# A nanobody against RelE, one mutation at a time

The surface covered by this nanobody was a largely hydrophobic patch of helices and neighboring strands, with charged side chains around it. It belonged to RelE, the mRNA-degrading endonuclease of the bacterial RelBE toxin-antitoxin system. All structures and binding effects here were computed, and none was measured.

The target sequence: MSFEIIAIDEFQKELKKLLKKYPSLKEEIFQLGNSLMENPKQGKPIGKDCYKIRLQIKSKGKGKSSGGRIITHVFFSGQTVFLLTIYDKSEKENISEVRINELLKKLKI

The starting nanobody: QLQLVESGGGLVQAGGSMRLSCAASRNFFLYSMGWHRQAPGKQRELVAKIKGRDTDYADSVKGRFTISRDNTKNTVYLQMNSLKVEDTAVYYCAAFKFVDGDDYWGQGTQVTVSS

In silico complex, binder last:
Amino acid sequence: MSFEIIAIDEFQKELKKLLKKYPSLKEEIFQLGNSLMENPKQGKPIGKDCYKIRLQIKSKGKGKSSGGRIITHVFFSGQTVFLLTIYDKSEKENISEVRINELLKKLKI
Amino acid sequence: QLQLVESGGGLVQAGGSMRLSCAASRNFFLYSMGWHRQAPGKQRELVAKIKGRDTDYADSVKGRFTISRDNTKNTVYLQMNSLKVEDTAVYYCAAFKFVDGDDYWGQGTQVTVSS
């Protein structure tokens, strides 16, 4: 079952910031999008059908745990994966439940 | 590199309907996708665009045209209803990158609306 991938404005804004530092991240996001279309429930479940995905950033030269993080929301009845936000793990260890709720309110389901 | 190929154009009578398709060579969920058109002797103009769930339309087509996409098929559509002779143009599919300077354009497909 294939899912549609939608990057919300917050994700695109944060991705744009990271791409200035890590240009190789662009291709990794496209490949992740392809993977999510076939396997939407990737990463660690964090409640409210949201997941935290580890993303390798090649320009860092480190393993997955030192790379980026993407927060997703899987809207099963609409067969859609929303990319909510992306961040560099070295700058932020976790995202708050309050922030996740704010991002969920911005979805146009 | 993103390649775009339009299809679905042709001859249609005024009042009729037609759906254009734009096949992309890879997924495009990071791009703003759109349709432009160019009538003879006129400049190319934006018809419709879609970014995520957000759509925008030229005033001249609002209520008659609907842009949509199917990311699983790497395809963007333009449903054109209540066609008018003034909708006659070459229609181009375009992808606009949000972070780099390259835009990608298709070859165009002719739409001719006869009275």

Residues were numbered sequentially along each chain, not by an antibody scheme. At the start, F29 and L30 of the binder's CDR1 lay on the hydrophobic patch. CDR2 reached the target's strands and C-terminal tail, while CDR3 met the helical target residues L19 and K26. Each mutant was built on the current lead and compared with it.

## K97->D

The mutation K97->D, in CDR3, was predicted to be beneficial. The lysine had made no lasting contact with the target, whereas the aspartate formed a salt bridge with target K26. Binder L30 meanwhile lost its contact with target I29. Placing a negative charge beside a target lysine plausibly helped in this background, and the mutant became the current lead.

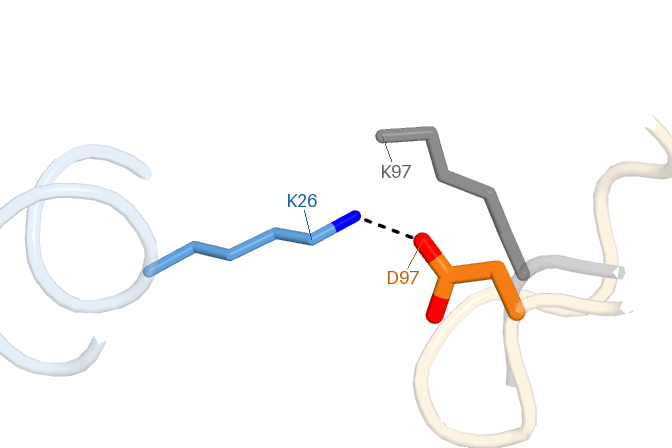
K97->D beside target K26, with the old side chain in gray, the new one in orange and the target in blue. Only one of the repeated predictions is pictured each time, with dashes for its possible hydrogen bonds; some don't hold up in repeat predictions, and the text doesn't count them.

## F29->N

In CDR1, F29->N was strongly disfavored by the calculation. The phenylalanine had nestled among target I5, I29, F30, G33 and L83, and the asparagine reached only I5. Several other contacts also went, although binder F98 gained one with target L15. A small polar amide was probably a poor filling for this greasy pocket.

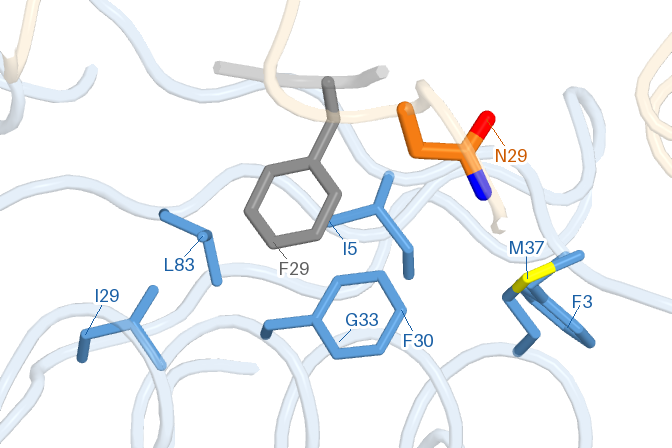
F29->N among target I5, I29, F30, G33 and L83.

## D100->W

The calculation disfavored D100->W in CDR3. The aspartate had been paired with the charge of target K26. Tryptophan lay against K26 and target L19 but could offer no salt bridge, and binder V99 lost touch with target L15. The extra nonpolar surface apparently did not repay those losses.

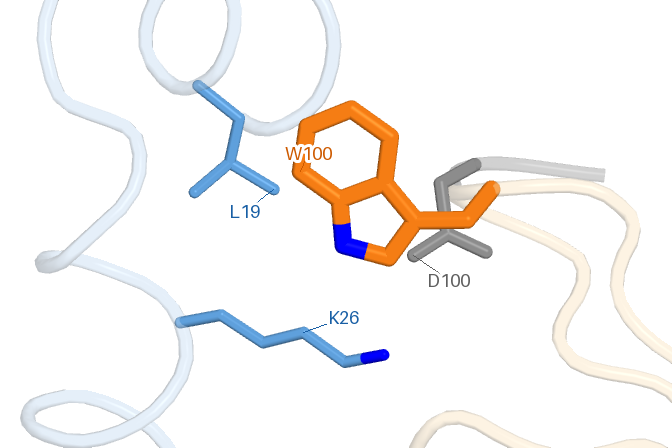
D100->W with target L19 and K26.

## L30->D + R53->P

Together, L30->D + R53->P were predicted to be severely deleterious. Binder L30 had rested on target L15 and F30, while R53, in CDR2, had engaged target E4, I6 and T80. The mutant could not be placed reliably, so its contacts were unknown. A charge on the hydrophobic patch or a proline constraining the loop could each have been responsible.

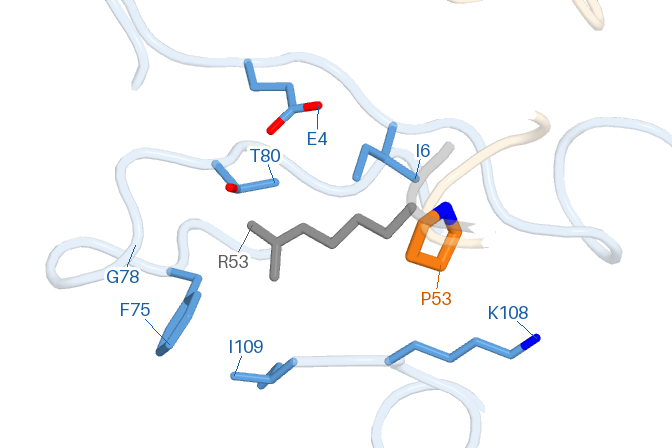
R53->P, overlaid on the current lead's pose, near target E4, I6 and T80.

## L30->T + V99->T

The double mutant L30->T + V99->T was heavily disfavored. Binder T30 only grazed target I29, leaving the leucine's partners L15 and F30 behind. In CDR3, V99 had covered target L15, K16 and L19, whereas T99 met L19 and K26. Binder Y31 also came off target F30. Poorer hydrophobic coverage was a likely cause, though neither threonine was tested alone.

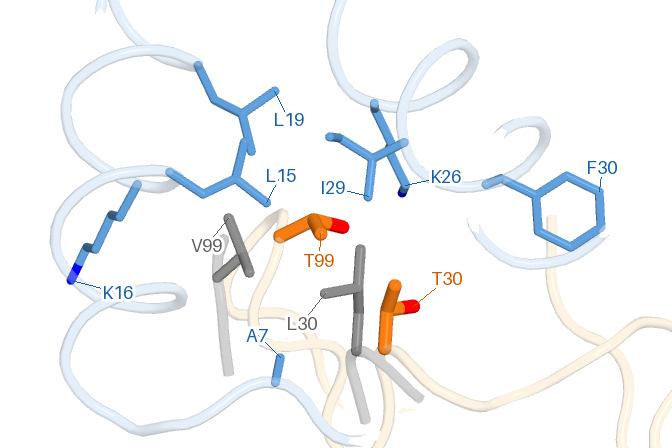
L30->T + V99->T with target L15, K16, L19, K26, I29 and F30.

## G52->L + D54->E

In CDR2, G52->L + D54->E was predicted to be deleterious. The glycine had brushed target I6, and the leucine skimmed I6 through D9 and Q12 without settling firmly. Binder E54 lost the aspartate's salt bridge to target K108, and binder R53 lost its own to target E4. Glancing contacts may have been poor compensation for two charge pairs.

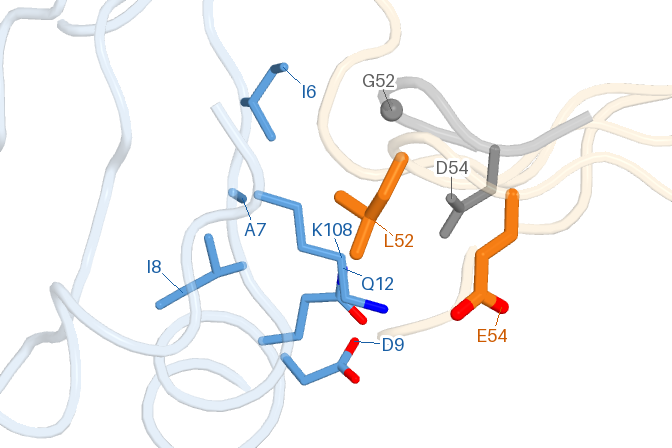
G52->L + D54->E near target I6 through D9, Q12 and K108.

## Y31->N + R53->W

The prediction for Y31->N + R53->W was neutral. In CDR1, N31 gave up the tyrosine's contact with target F30. Binder W53 exchanged the arginine's salt bridge to target E4 and hydrogen bond to T80 for packing against target I6, F75, T80, F82 and I109. Gains and losses may have cancelled, or both may have been small. The current lead stayed as it was.

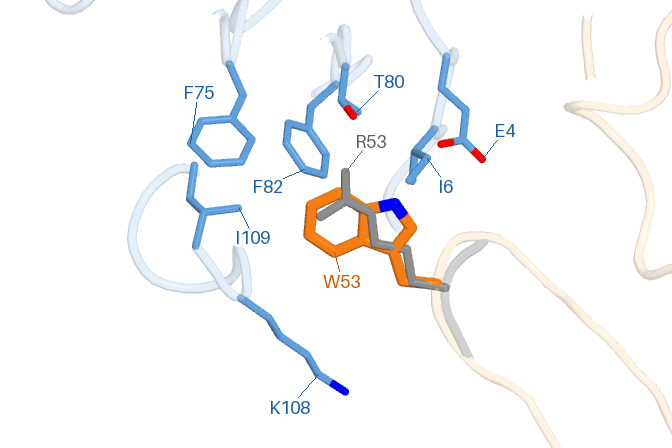
R53->W among target E4, I6, F75, T80, F82 and I109.

## Y31->R + D97->I

The calculation strongly disfavored Y31->R + D97->I. Binder R31 scarcely reached target F30, on which the tyrosine had rested, and I97 lost the salt bridge to target K26. Elsewhere, binder R53 traded target E4 for the backbone of K108, and binder V99 left target L15. With so much shifting, the cost could not be assigned to either mutation.

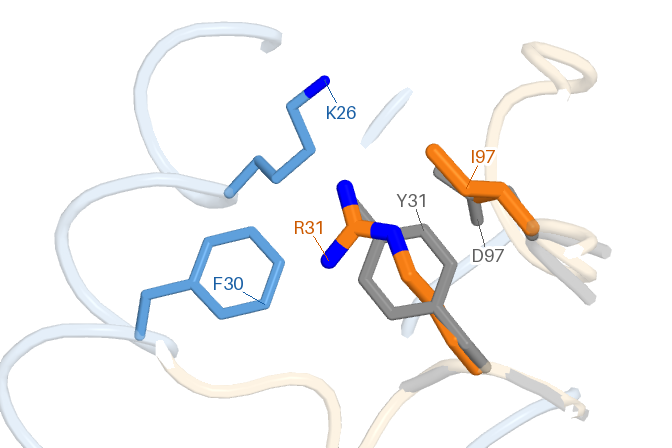
Y31->R + D97->I with target K26 and F30.

## R26->N + F29->Y

The CDR1 pair R26->N + F29->Y was predicted to be highly deleterious. Binder R26 had formed a salt bridge with target E27 and leaned on F30, while the asparagine merely brushed target F30 and N34. Binder Y29 kept the phenylalanine's partners and added a hydrogen bond to the backbone of target I29. The lost charge pair, the cost of burying a hydroxyl, or both might have explained the result.

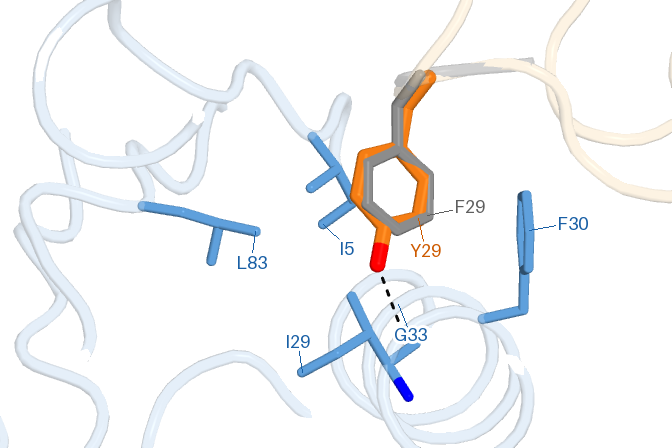
F29->Y among target I5, I29, F30, G33 and L83.

## N27->I + F98->L

The combination N27->I + F98->L was favored by the calculation. In CDR1, the asparagine had made a hydrogen bond to target N34, whereas the isoleucine lay along the target helix on F30, G33, N34 and M37. In CDR3, L98 rested on target Q12 as F98 had. The broader helix packing plausibly outweighed contacts lost by binder K51, R53 and V99, although the two mutations were not separated here. Both entered the current lead.

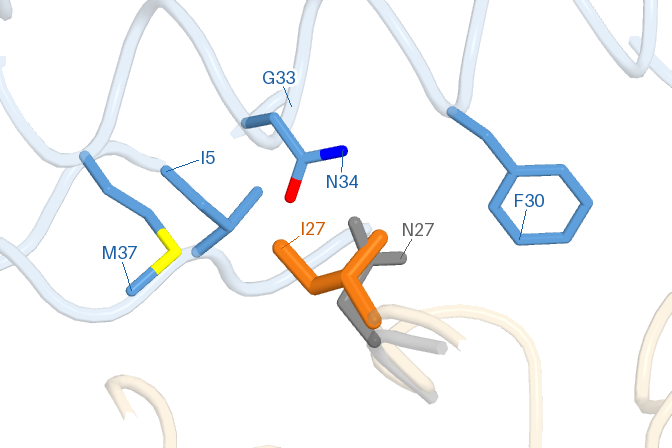
N27->I beside target F30, G33, N34 and M37.

## D54->E + L98->K

A deleterious effect was predicted for D54->E + L98->K. Binder D54 only grazed target K108 in the current lead, and the glutamate formed a salt bridge with it. Binder K98, however, lost the leucine's contact with target Q12. That loss may have mattered more, but E54 had also appeared in an earlier disfavored pair and could not be cleared.

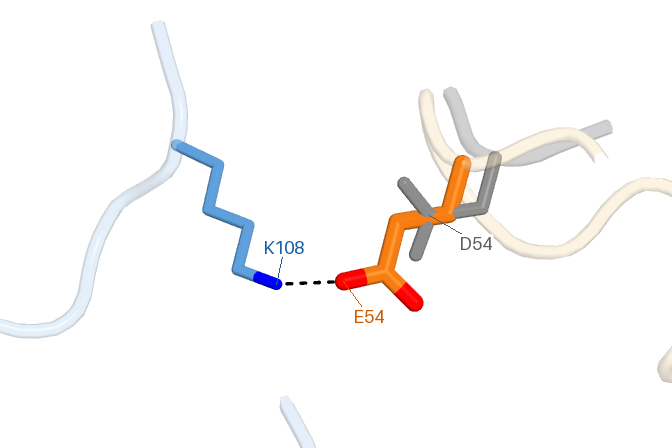
D54->E beside target K108.

## F29->T + R53->Y

The mutant F29->T + R53->Y was sharply disfavored. Binder F29 had filled the hydrophobic pocket, and R53 had touched target I6 and hydrogen-bonded to T80. No trustworthy arrangement of the new complex emerged. Losing the F29 ring was the likelier cause, given the result with asparagine there, but the tyrosine could have contributed.

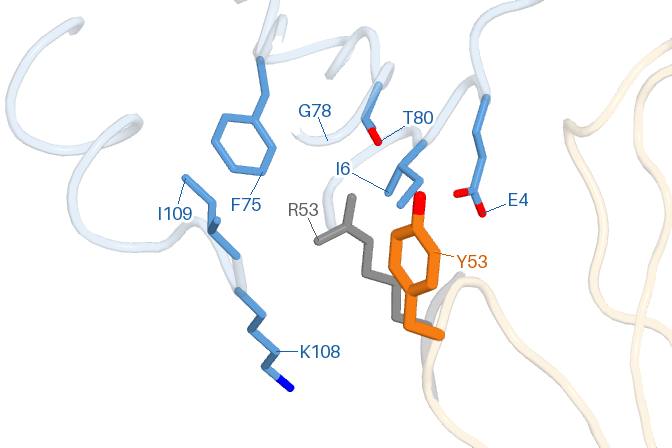
R53->Y, overlaid on the current lead's pose, near target I6, F75 and T80.

## L30->F

On its own, L30->F was predicted to be strongly deleterious. The new ring kept the leucine's contacts with target L15 and F30 and added K26. Binder V99 regained target L19, while framework R69 lost its salt bridge to target E4. These contacts hardly explained so large an effect, though a bulkier, stiffer side chain may have fitted poorly.

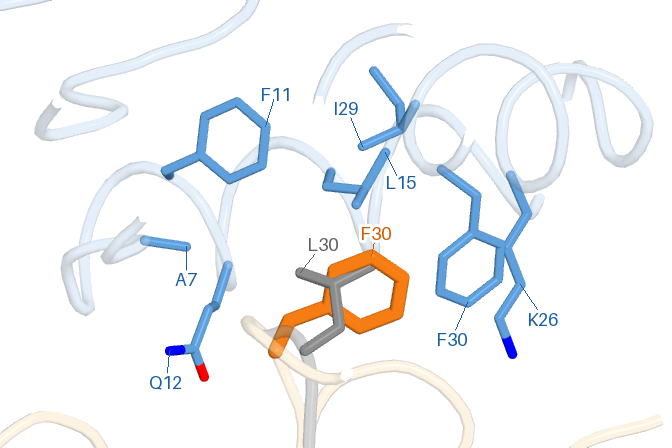
Binder L30->F among target L15, K26, I29 and F30.

## I27->S + D97->T

The calculation disfavored I27->S + D97->T. Serine replaced the isoleucine's helix packing with a hydrogen bond to target N34, and threonine dropped the salt bridge to target K26. CDR3 also lost contacts with target Q12 and K16 while regaining L19. Either mutation could have carried the cost.

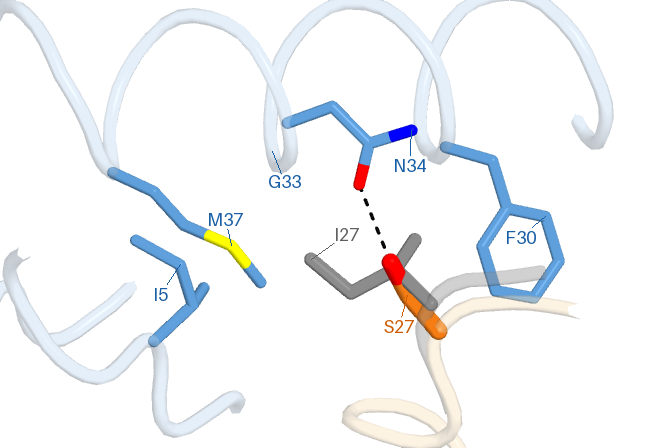
I27->S beside target F30, G33, N34 and M37.

## I27->N + D97->E

The pair I27->N + D97->E was predicted to be deleterious. Binder E97 preserved the salt bridge to target K26, but N27 made only fleeting contact with target F30, N34 and M37. With the charge pair intact, suspicion fell mainly on the loss of the isoleucine's packing.

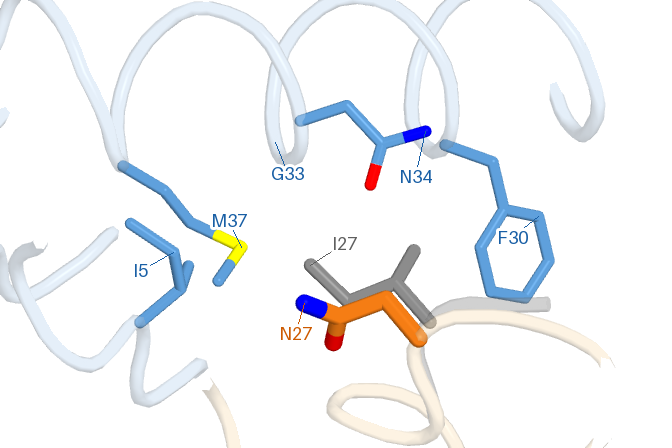
I27->N beside target F30, G33, N34 and M37.

## D97->K

The reversion D97->K came out neutral in the calculation. The salt bridge from this position to target K26 disappeared, but the backbone of binder D100 gained a hydrogen bond to that lysine, and binder D54 settled against target K108. These contacts may have compensated, suggesting that the aspartate's value depended on its background. The current lead kept D97.

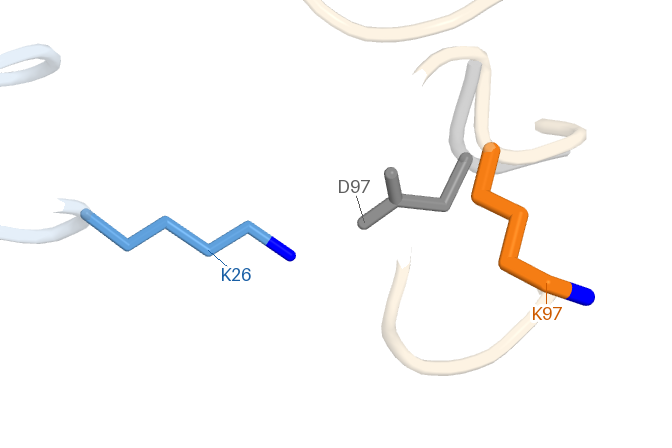
D97->K beside target K26.

## I27->H

The single mutation I27->H was disfavored by the calculation. Histidine hydrogen-bonded to target N34 and lay against N34 and M37, but lacked the isoleucine's contacts with target F30 and G33. This isolated change supported the inference that nonpolar coverage of the helix was worth more than a hydrogen bond.

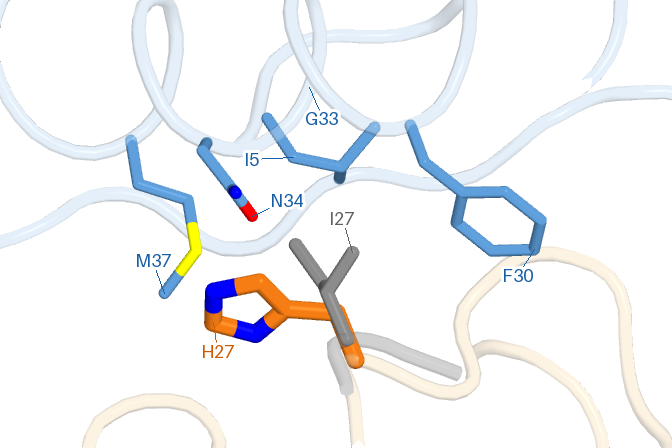
I27->H beside target F30, G33, N34 and M37.

## T55->I + D100->E

A beneficial effect was predicted for T55->I + D100->E. Position 55, in CDR2, made no persistent target contact with either side chain. Binder E100 kept the salt bridge to target K26 and, being one methylene longer, also lay against target L19. That reach offered a plausible explanation, although an indirect effect of I55 remained possible. Both mutations were carried into the current lead.

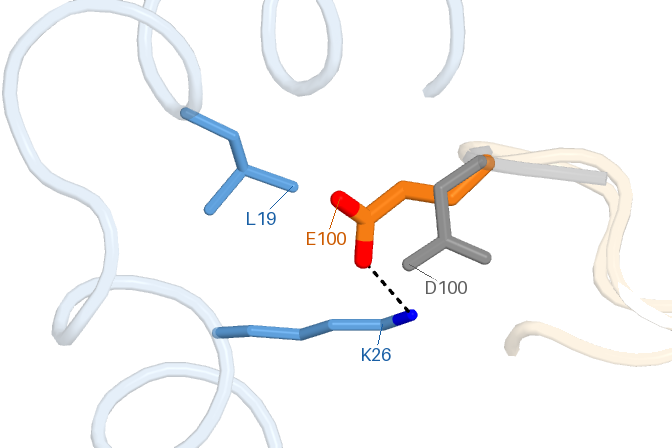
D100->E with target L19 and K26.

## N27->I + T55->I + K97->D + F98->L + D100->E

The best design overall carried these five mutations. The calculation favored it by a wide margin over the start, and its interface was predicted with confidence.

Its sequence: QLQLVESGGGLVQAGGSMRLSCAASRIFFLYSMGWHRQAPGKQRELVAKIKGRDIDYADSVKGRFTISRDNTKNTVYLQMNSLKVEDTAVYYCAAFDLVEGDDYWGQGTQVTVSS

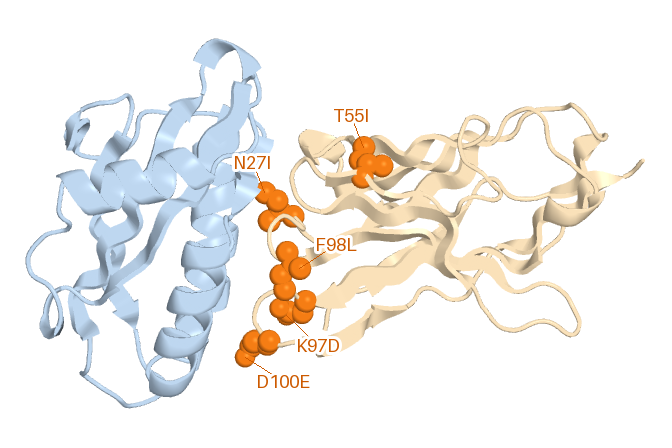
The whole final complex, with the target in pale blue, the binder in pale orange and the side chains that differ from the start as orange spheres.

## What RelE wanted from a binder

The predictions favored a hydrophobic CDR1 gathered around target F30. That meant isoleucine at binder position 27 along the helix, phenylalanine at 29 in the pocket lined by target I5, I29 and L83, and leucine at 30 against target L15. Every mutant that altered binder F29 or L30 was strongly disfavored, even when the replacement was aromatic.

In CDR3, the favored design set nonpolar L98 and V99 against the target helix bearing Q12 and L15, with an acidic side chain at 100 facing target K26. Aspartate at 97 paired with the same lysine but appeared dispensable in a later background. Binder R26, D54 and R69 made further salt bridges to target E27, K108 and E4 respectively, though their separate worth was untested. Binder positions 31 and 53 tolerated one joint replacement.

The predictions argued against polar side chains at binder positions 27, 29 and 30, extra bulk at 30, and trading the charge at 100 for an aromatic ring. An added hydrogen bond or salt bridge did not rescue mutants that also gave up close nonpolar packing.